How does a small protein hold on to a surface that mixes greasy side chains with polar backbone? The site on this 3-hydroxyacyl-CoA dehydrogenase, from an unclassified Paraburkholderia, poses that problem: covering nonpolar groups is generally favorable, but backbone groups that lose their water need new hydrogen-bond partners.

The target sequence, possibly one domain of the enzyme, is: MTTRAVNVAVVGTDVIGAGWVTHFLAHGFAVTATDPSQGAASRLRNWIDDSWPVVERRGLADGASRDQLTFTPDVGSAVRNADFIQASGPERLDIKHALIVSIESVARAEAIIASS

The starting minibinder, 63 residues long, is: MKFLHKNKKGETFPISEKLALAMFGFIDEKDIKSEIDESGGELPISENVKVKKIDENTYIVIQ

Backbone model:
């Protein structure tokens, strides 16, 4: 039970979300990231590549690799099987709340859903 | 140290120590206990998530 792989999802990959993706990758997690913006996958990859030398100098967890990142434009597929979901959505509370409700409708009961 | 998670419906699940520690950033497991005790047994970790000590070696993440 406790040996099952832990799935991390990050919803919203602006600067804050990109930081969370990088953090979890550096700790050896597989991360699925999602953002609806055009070009988001490339911008995320570039941000991580720019940040990665710093993370390497600080020390990576065993098995940490940027190759454990998966990007999808589909929020549902990103969060459906996640154990931890970090939502870094828009600052407007009504939009953020709607995003959280949509995540909750798909996520597993065990999932931790954090918002920032 | 043992970590649990209580969802919005009040259902409780175990969470791995690896995930729990990563959620607290760079705080060492020993420092987590100290940090929570100094905060009165609860510590917010995001806008909607807090961790709470429920006994000497057990902590619960609450949404």
């Amino acid at each position: 039970m406790t040996t099952r792989a832990v799935n991390v999802a990050v919803v919203g990959t602006d600067v804050i979300g990109a930081g969370w993706v990088t953090h979890f990758l550096a700790h050896g997690f597989a991360v699925t990231a999602t953002d609806p913006s055009q070009g988001a996958a490339s911008r995320l990859r570039n941000w991580i590549d720019d940040s990665w030398p710093v993370v390497e100098r600080r020390g990576l967890a065993d098995g940490a690799s940027r190759d454990q990142l998966t990007f999808t434009p589909d929020v549902g597929s990103a969060v459906r099987n996640a154990d931890f979901i970090q939502a870094s959505g828009p600052e407007r509370l009504d939009i953020k709340h709607a995003l959280i409700v949509s995540i909750e409708s798909v996520a597993r009961a065990e999932a931790i859903i954090a918002s920032s | 140290m043992k970590f649990l998670h209580k969802n919005k419906k009040g259902e409780t699940f175990p969470i791995s120590e690896k995930l729990a520690l990563a959620m607290f950033g760079f705080i060492d497991e020993k420092d987590i206990k100290s940090e929570i005790d100094e905060s009165g047994g609860e510590l917010p970790i995001s806008e909607n998530v807090k961790v709470k000590k429920i006994d000497e070696n057990t902590y619960i993440v609450i949404q």

All structures and binding effects here are computed, not measured. Each mutant makes one or more replacements in the best binder so far, called the reference, and is compared with it.

## Mutant 1

Does Lys18Arg compromise recognition of the target?

Result: No, predicted recognition is essentially unaffected. In the binder's helix, arginine keeps lysine's contact with target Phe29 and adds hydrogen bonds to the backbone of target His27 and Gly28. These bring no evident benefit, perhaps because water serves those groups equally well. Lysine stays.

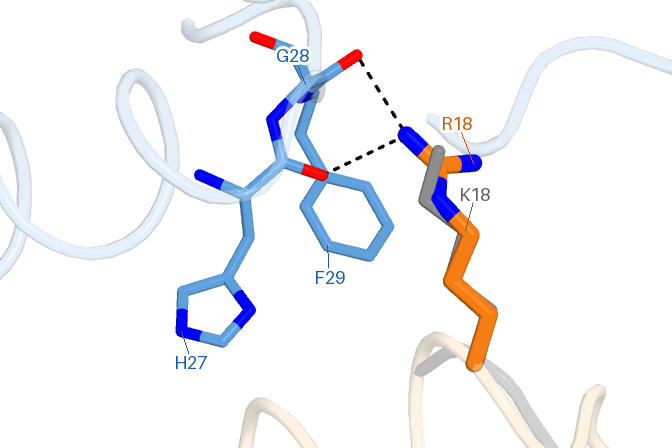
Lys18Arg beside target His27, Gly28 and Phe29, with the old side chain gray, the new one orange and target residues blue. Only one of the repeated predictions is pictured each time, with dashes for its possible hydrogen bonds; some don't hold up in repeat predictions, and the text doesn't count them.

## Mutant 2

Do Ser16Asn and Val51Ile make this a better binder?

Result: Yes, they are predicted to, and both enter the reference. Serine at loop position 16 only grazes target Val6, whereas the longer asparagine rests against it. Strand position 51 has no lasting target contact before or after. The fuller contact may explain the gain, but neither replacement is tested alone.

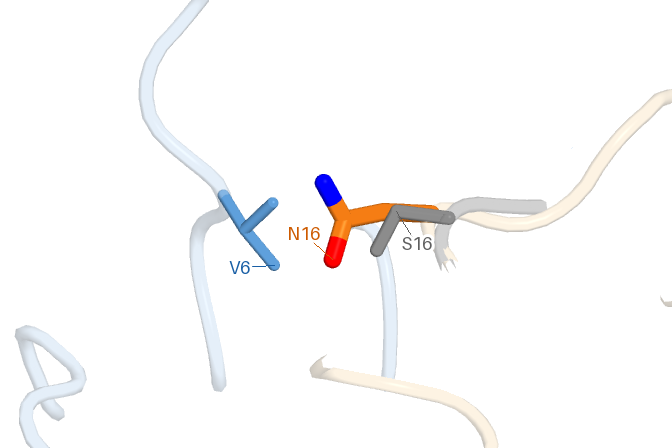
Ser16Asn beside target Val6.

## Mutant 3

Should I prioritize Val49Ala with Gln63Tyr when choosing which binders to make?

Result: No, deprioritize the pair; predicted binding falls. Alanine in the binder's fourth strand loses valine's contact with target Ala114. At the binder's end, tyrosine preserves the hydrogen bond to the backbone of target Ile113 and leans on Ile112 and Ile113, apparently without making up the loss.

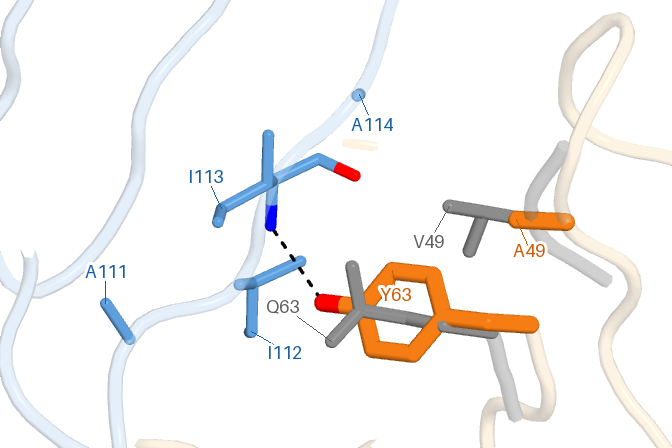
Val49Ala and Gln63Tyr along target Ala111 to Ala114.

## Mutant 4

Would the His5Phe mutant bind the target better or worse than the reference?

Result: Better, by prediction, so it becomes the reference. Histidine in the binder's first strand touches target Ile112 and hydrogen-bonds to the backbone of Glu110. Phenylalanine gives up that bond but lies across target Glu110, Ala111 and Ile112, suggesting that broad nonpolar coverage is worth more here.

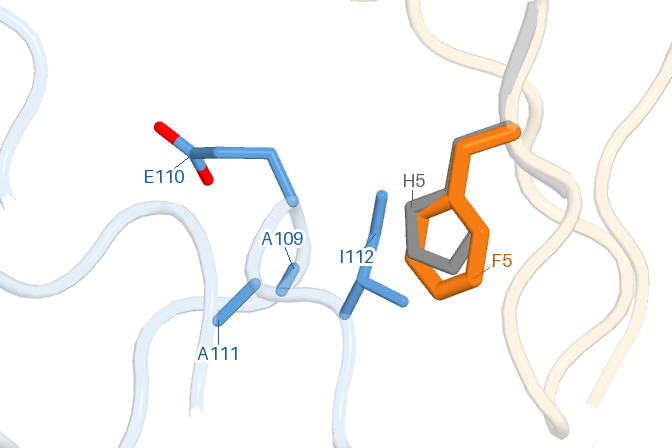
His5Phe along target Ala109 to Ile112.

## Mutant 5

Do Asn48Gly and Gln63Phe compromise recognition of the target?

Result: Yes, predicted recognition is severely compromised. The binder's loop residue Asn48 hydrogen-bonds to the backbone of target Ile113 and Ser115, and its Gln63 to that of Ile113. All these bonds vanish, as do the links from binder Glu47 to target Lys96 and Ser115. Phenylalanine touches target Ile112, probably a poor trade for that polar network.

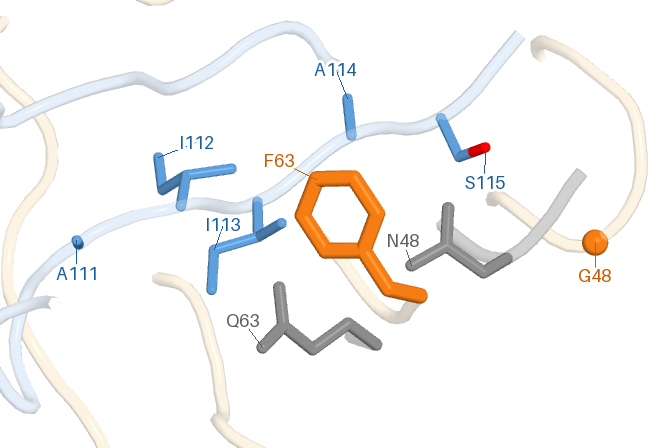
Asn48Gly and Gln63Phe along target Ala111 to Ser115.

## Mutant 6

Does Glu47Ser make this a better binder?

Result: No, it is predicted to be no different, and glutamate stays. This loop position loses its salt bridge to target Lys96 and its contact with Ser116. Serine keeps the backbone-to-backbone hydrogen bond with target Ser115 and adds a side-chain bond there, so the salt bridge seems either dispensable or compensated.

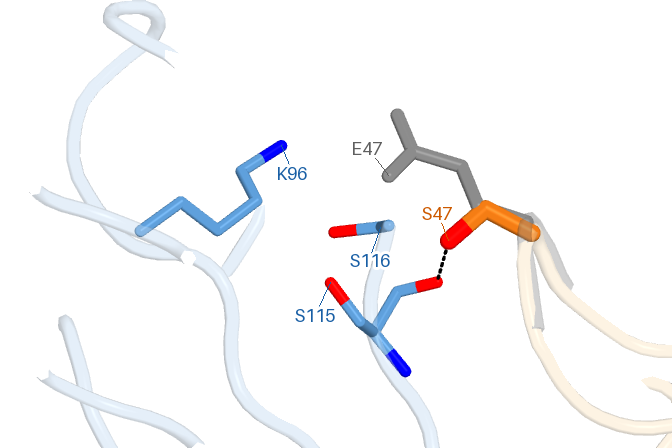
Glu47Ser near target Lys96, Ser115 and Ser116.

## Mutant 7

Should I prioritize Ile15Val with Asn16Lys?

Result: No particular reason; expected binding is about the same, and neither is kept. These loop neighbors retain their respective contacts with target Ile112 and Val6. Lysine also bonds to the backbone of target Arg4, and binder Val61 now meets target Ile112, with no net gain.

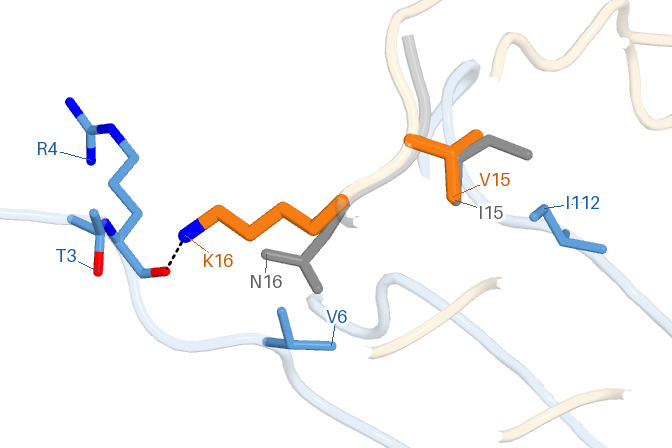
Ile15Val and Asn16Lys near target Arg4, Val6 and Ile112.

## Mutant 8

Would Val49Ala alone bind better or worse than the reference?

Result: Worse, in the prediction. Shortening this strand residue again removes its contact with target Ala114, although binder Ser46 now touches that residue. Valine's branched side chain appears to fill useful space, and its loss could account for mutant 3 as well.

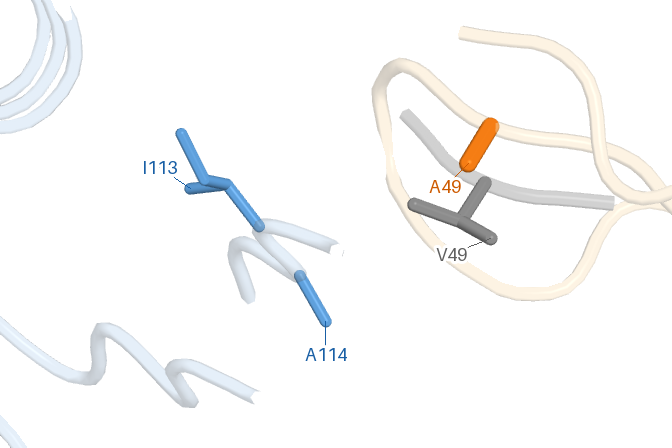
Val49Ala beside target Ile113 and Ala114.

## Mutant 9

Does Leu19Arg compromise recognition of the target?

Result: Yes, modelled recognition suffers greatly. From the binder's helix, leucine nestles among target Val6, Phe29, Asp83 and Phe84. Arginine bonds to the backbone of target Asp83 and Glu110 but leaves both aromatic rings, and binder positions 15, 16 and 18 lose contacts too. A charged group seems ill suited to this largely nonpolar patch.

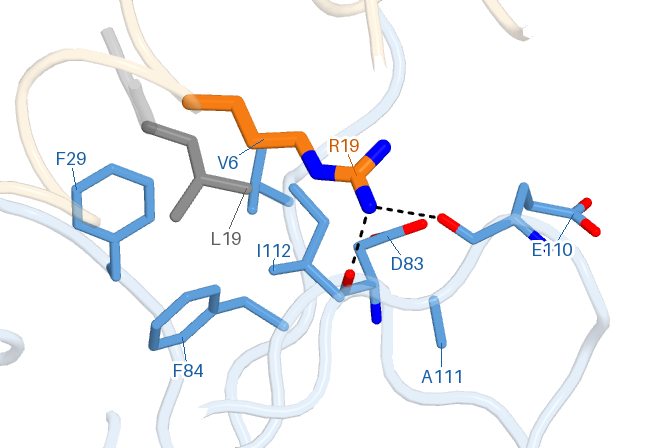
Leu19Arg among target Val6, Phe29, Asp83, Phe84 and Glu110.

## Mutant 10

Do Phe13Lys and Ile15Lys make this a better binder?

Result: No, a worse one by prediction. Position 13, in the second strand, stops covering target Ala109 and Glu110. Binder Lys15 still reaches target Ile112 and gains backbone bonds to Asp83 and Glu110, but binder Asn7 loses its bond to target Ala109. The missing ring may matter, though the replacements cannot be separated.

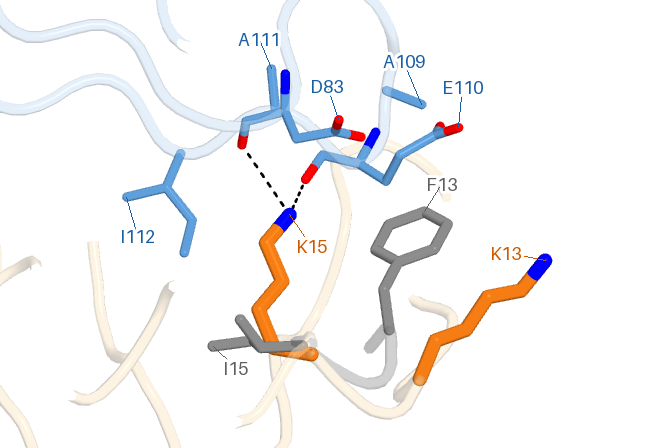
Phe13Lys and Ile15Lys near target Asp83, Ala109, Glu110 and Ile112.

## Mutant 11

Should I prioritize Ile15Val with Glu56Asp?

Result: No particular reason; computed binding is about the same, and the reference stands. Valine maintains the contact with target Ile112, again joined by binder Val61, while loop position 56 makes no steady target contact either way. A slightly smaller nonpolar residue appears acceptable at position 15.

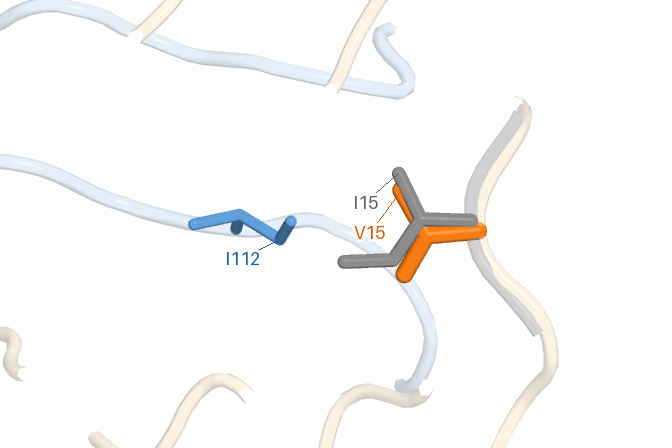
Ile15Val beside target Ile112.

## Mutant 12

Would the mutant with Asn7Val and Leu19Val bind better or worse than the reference?

Result: Far worse, by prediction. It cannot be placed reliably on the target, so its contacts are unknown. Valine lacks the amide that binder Asn7 offers to the backbone of target Ala109, and at position 19 it has less reach than leucine. Either could contribute.

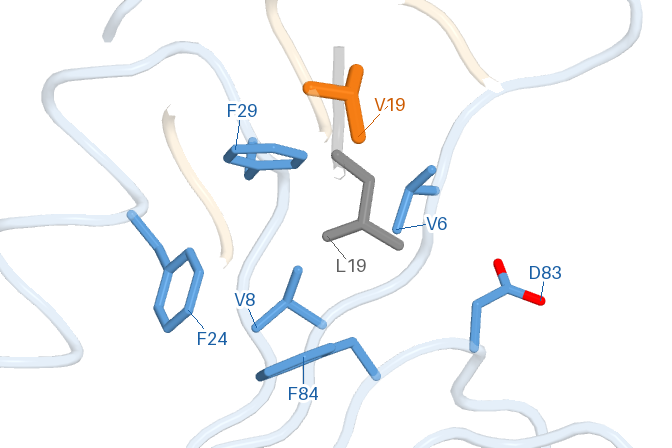
Leu19Val with target Val6, Phe29, Asp83 and Phe84.

## Mutant 13

Do Phe13Trp and Gln63His compromise recognition of the target?

Result: Yes, predicted recognition drops sharply. Tryptophan covers target Ala109 and Glu110 as phenylalanine does, while histidine loses glutamine's bond to the backbone of target Ile113. That loss or the bulkier ring may be responsible; the contacts do not fully explain so large a fall.

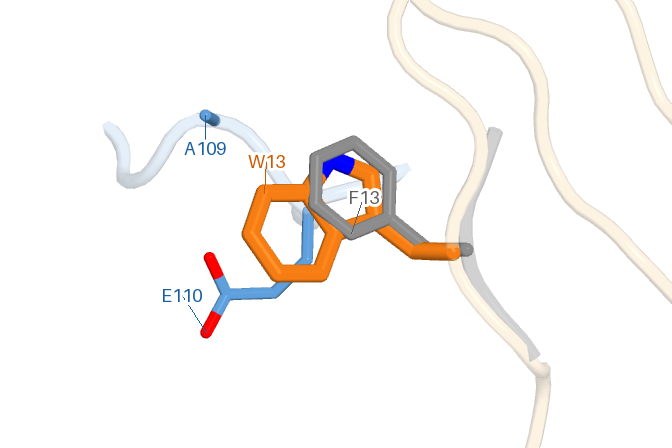
Phe13Trp beside target Ala109 and Glu110.

## Mutant 14

Do Ile15Ala and Lys18Leu make this a better binder?

Result: No, it is expected to be much worse. Alanine no longer reaches target Ile112. Leucine only brushes target Phe29 and cannot make the bond that lysine forms with the backbone of target His27 in this reference. Binder Gln63 also loses its hydrogen bond, so several losses may add up.

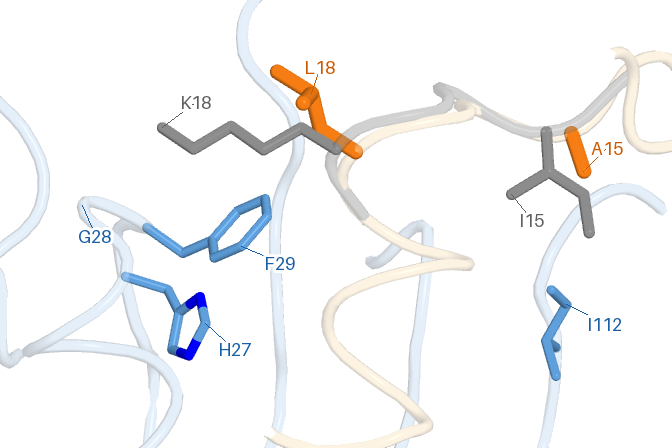
Ile15Ala and Lys18Leu near target His27, Phe29 and Ile112.

## Mutant 15

Should I prioritize Leu19Trp?

Result: No, deprioritize it; predicted binding falls steeply. Tryptophan still touches target Val6, Phe29 and Asp83 but misses Phe84, and binder Asn16 and Lys18 lose their contacts. Being nonpolar seems insufficient at position 19, where the large ring probably pushes its neighbors off the target.

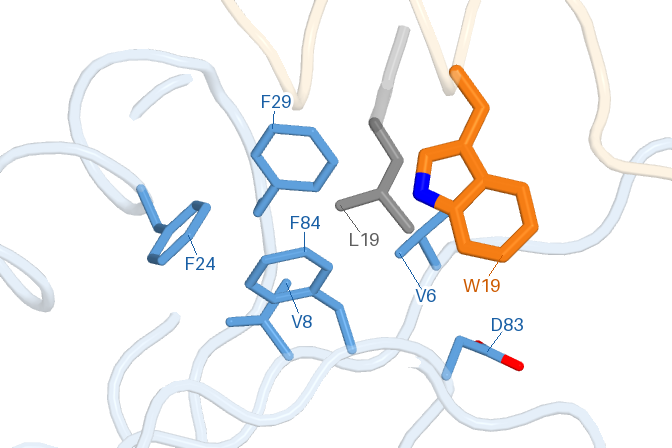
Leu19Trp among target Val6, Phe29, Asp83 and Phe84.

## Mutant 16

Would the mutant with Phe13Tyr and Gly25Tyr bind better or worse than the reference?

Result: Better, as modelled, and both replacements are carried forward. Binder Tyr13 keeps the contacts with target Ala109 and Glu110. At loop position 25, glycine scarcely meets the target, whereas tyrosine settles against its helical Gly19, Trp20 and His23. That added surface is a plausible cause, but either replacement may contribute.

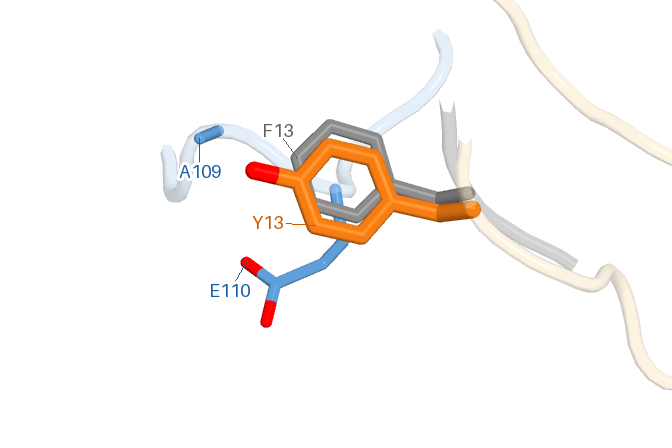
Phe13Tyr beside target Ala109 and Glu110.

## Mutant 17

Do Tyr13Phe and Ile27Lys compromise recognition of the target?

Result: Yes, predicted recognition is compromised. Either ring at position 13 lies against target Ala109 and Glu110, and neither residue at loop position 27 holds a target contact. The contacts therefore leave this decline unexplained.

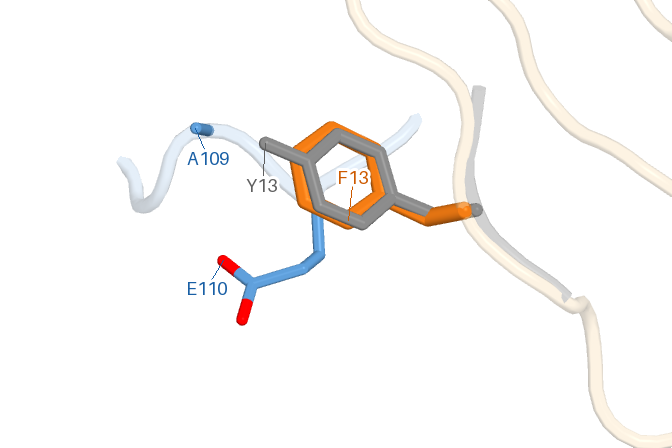
Tyr13Phe beside target Ala109 and Glu110.

## Mutant 18

Do Val49Phe and Gln63Val make this a better binder?

Result: No, a far worse one by computation. Phenylalanine spreads over target Ile112, Ile113 and Ala114, but valine loses glutamine's hold on target Ile113. Binder Phe5 and Asn7 also shed contacts, which suggests that the pair disturbs how the binder sits along the target strand.

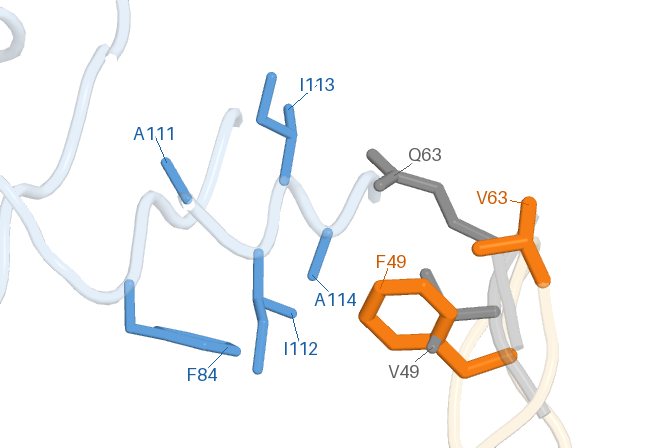
Val49Phe and Gln63Val near target Phe84 and Ala111 to Ala114.

## Mutant 19

Should I prioritize Ile15His with Asn16Trp?

Result: No, deprioritize the pair; expected binding falls a long way. Histidine loses isoleucine's contact with target Ile112, while tryptophan keeps target Val6 and adds Asp83. The lost nonpolar contact or extra bulk in this loop could be responsible.

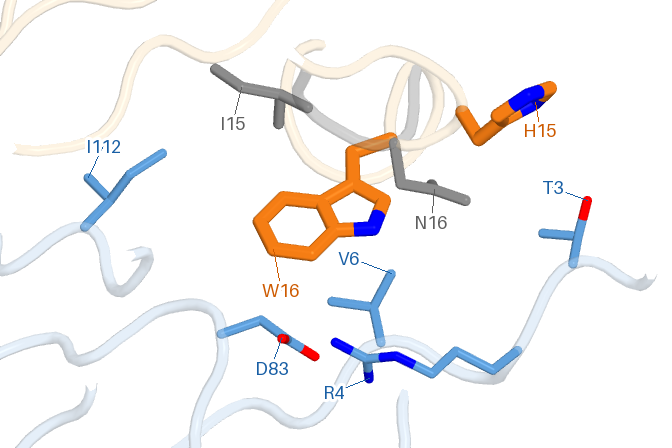
Ile15His and Asn16Trp near target Val6, Asp83 and Ile112.

## Which design ranks highest?

Mutant 16 is the overall best. It carries His5Phe, Phe13Tyr, Ser16Asn, Gly25Tyr and Val51Ile, is predicted to bind far better than the start, and has a confidently modelled interface.

Its sequence is: MKFLFKNKKGETYPINEKLALAMFYFIDEKDIKSEIDESGGELPISENVKIKKIDENTYIVIQ

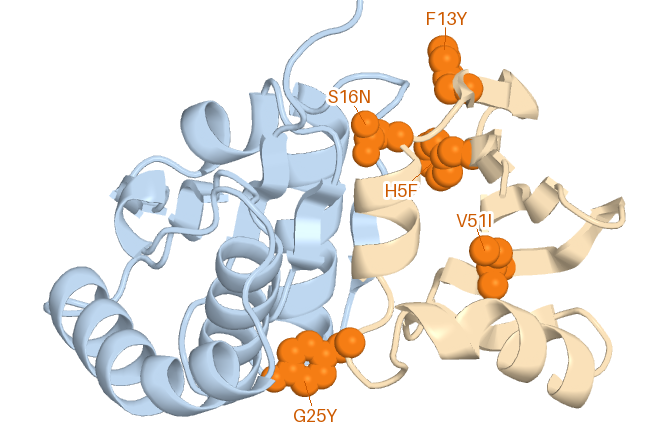
The final complex, with the target pale blue, the binder pale orange and side chains that differ from the start as orange spheres.

## What does this target want from a binder?

The predictions favor nonpolar side chains of fitting size. On the binder's helix, Leu19, Ala22 and Met23 together cover the patch around target Phe29 and Phe84, with leucine strongly preferred to arginine or tryptophan at 19. Along target Ala109 to Ala114, the favored binder residues are phenylalanine at 5, tyrosine or perhaps phenylalanine at 13, isoleucine or valine at 15, and valine at 49. Binder Asn16 and Tyr25 extend the contact surface, though each arrives with another replacement.

They also favor keeping the amides of binder Asn7, Asn48 and Gln63 as partners for the target's backbone, an inference from paired replacements. There is more freedom at binder position 18, which accepts lysine or arginine, and at 47, which accepts glutamate or serine.

The changes to avoid, on these predictions, are charge or bulk at position 19, alanine at 49, and combinations that break the backbone hydrogen bonds or pull position 15 away from target Ile112.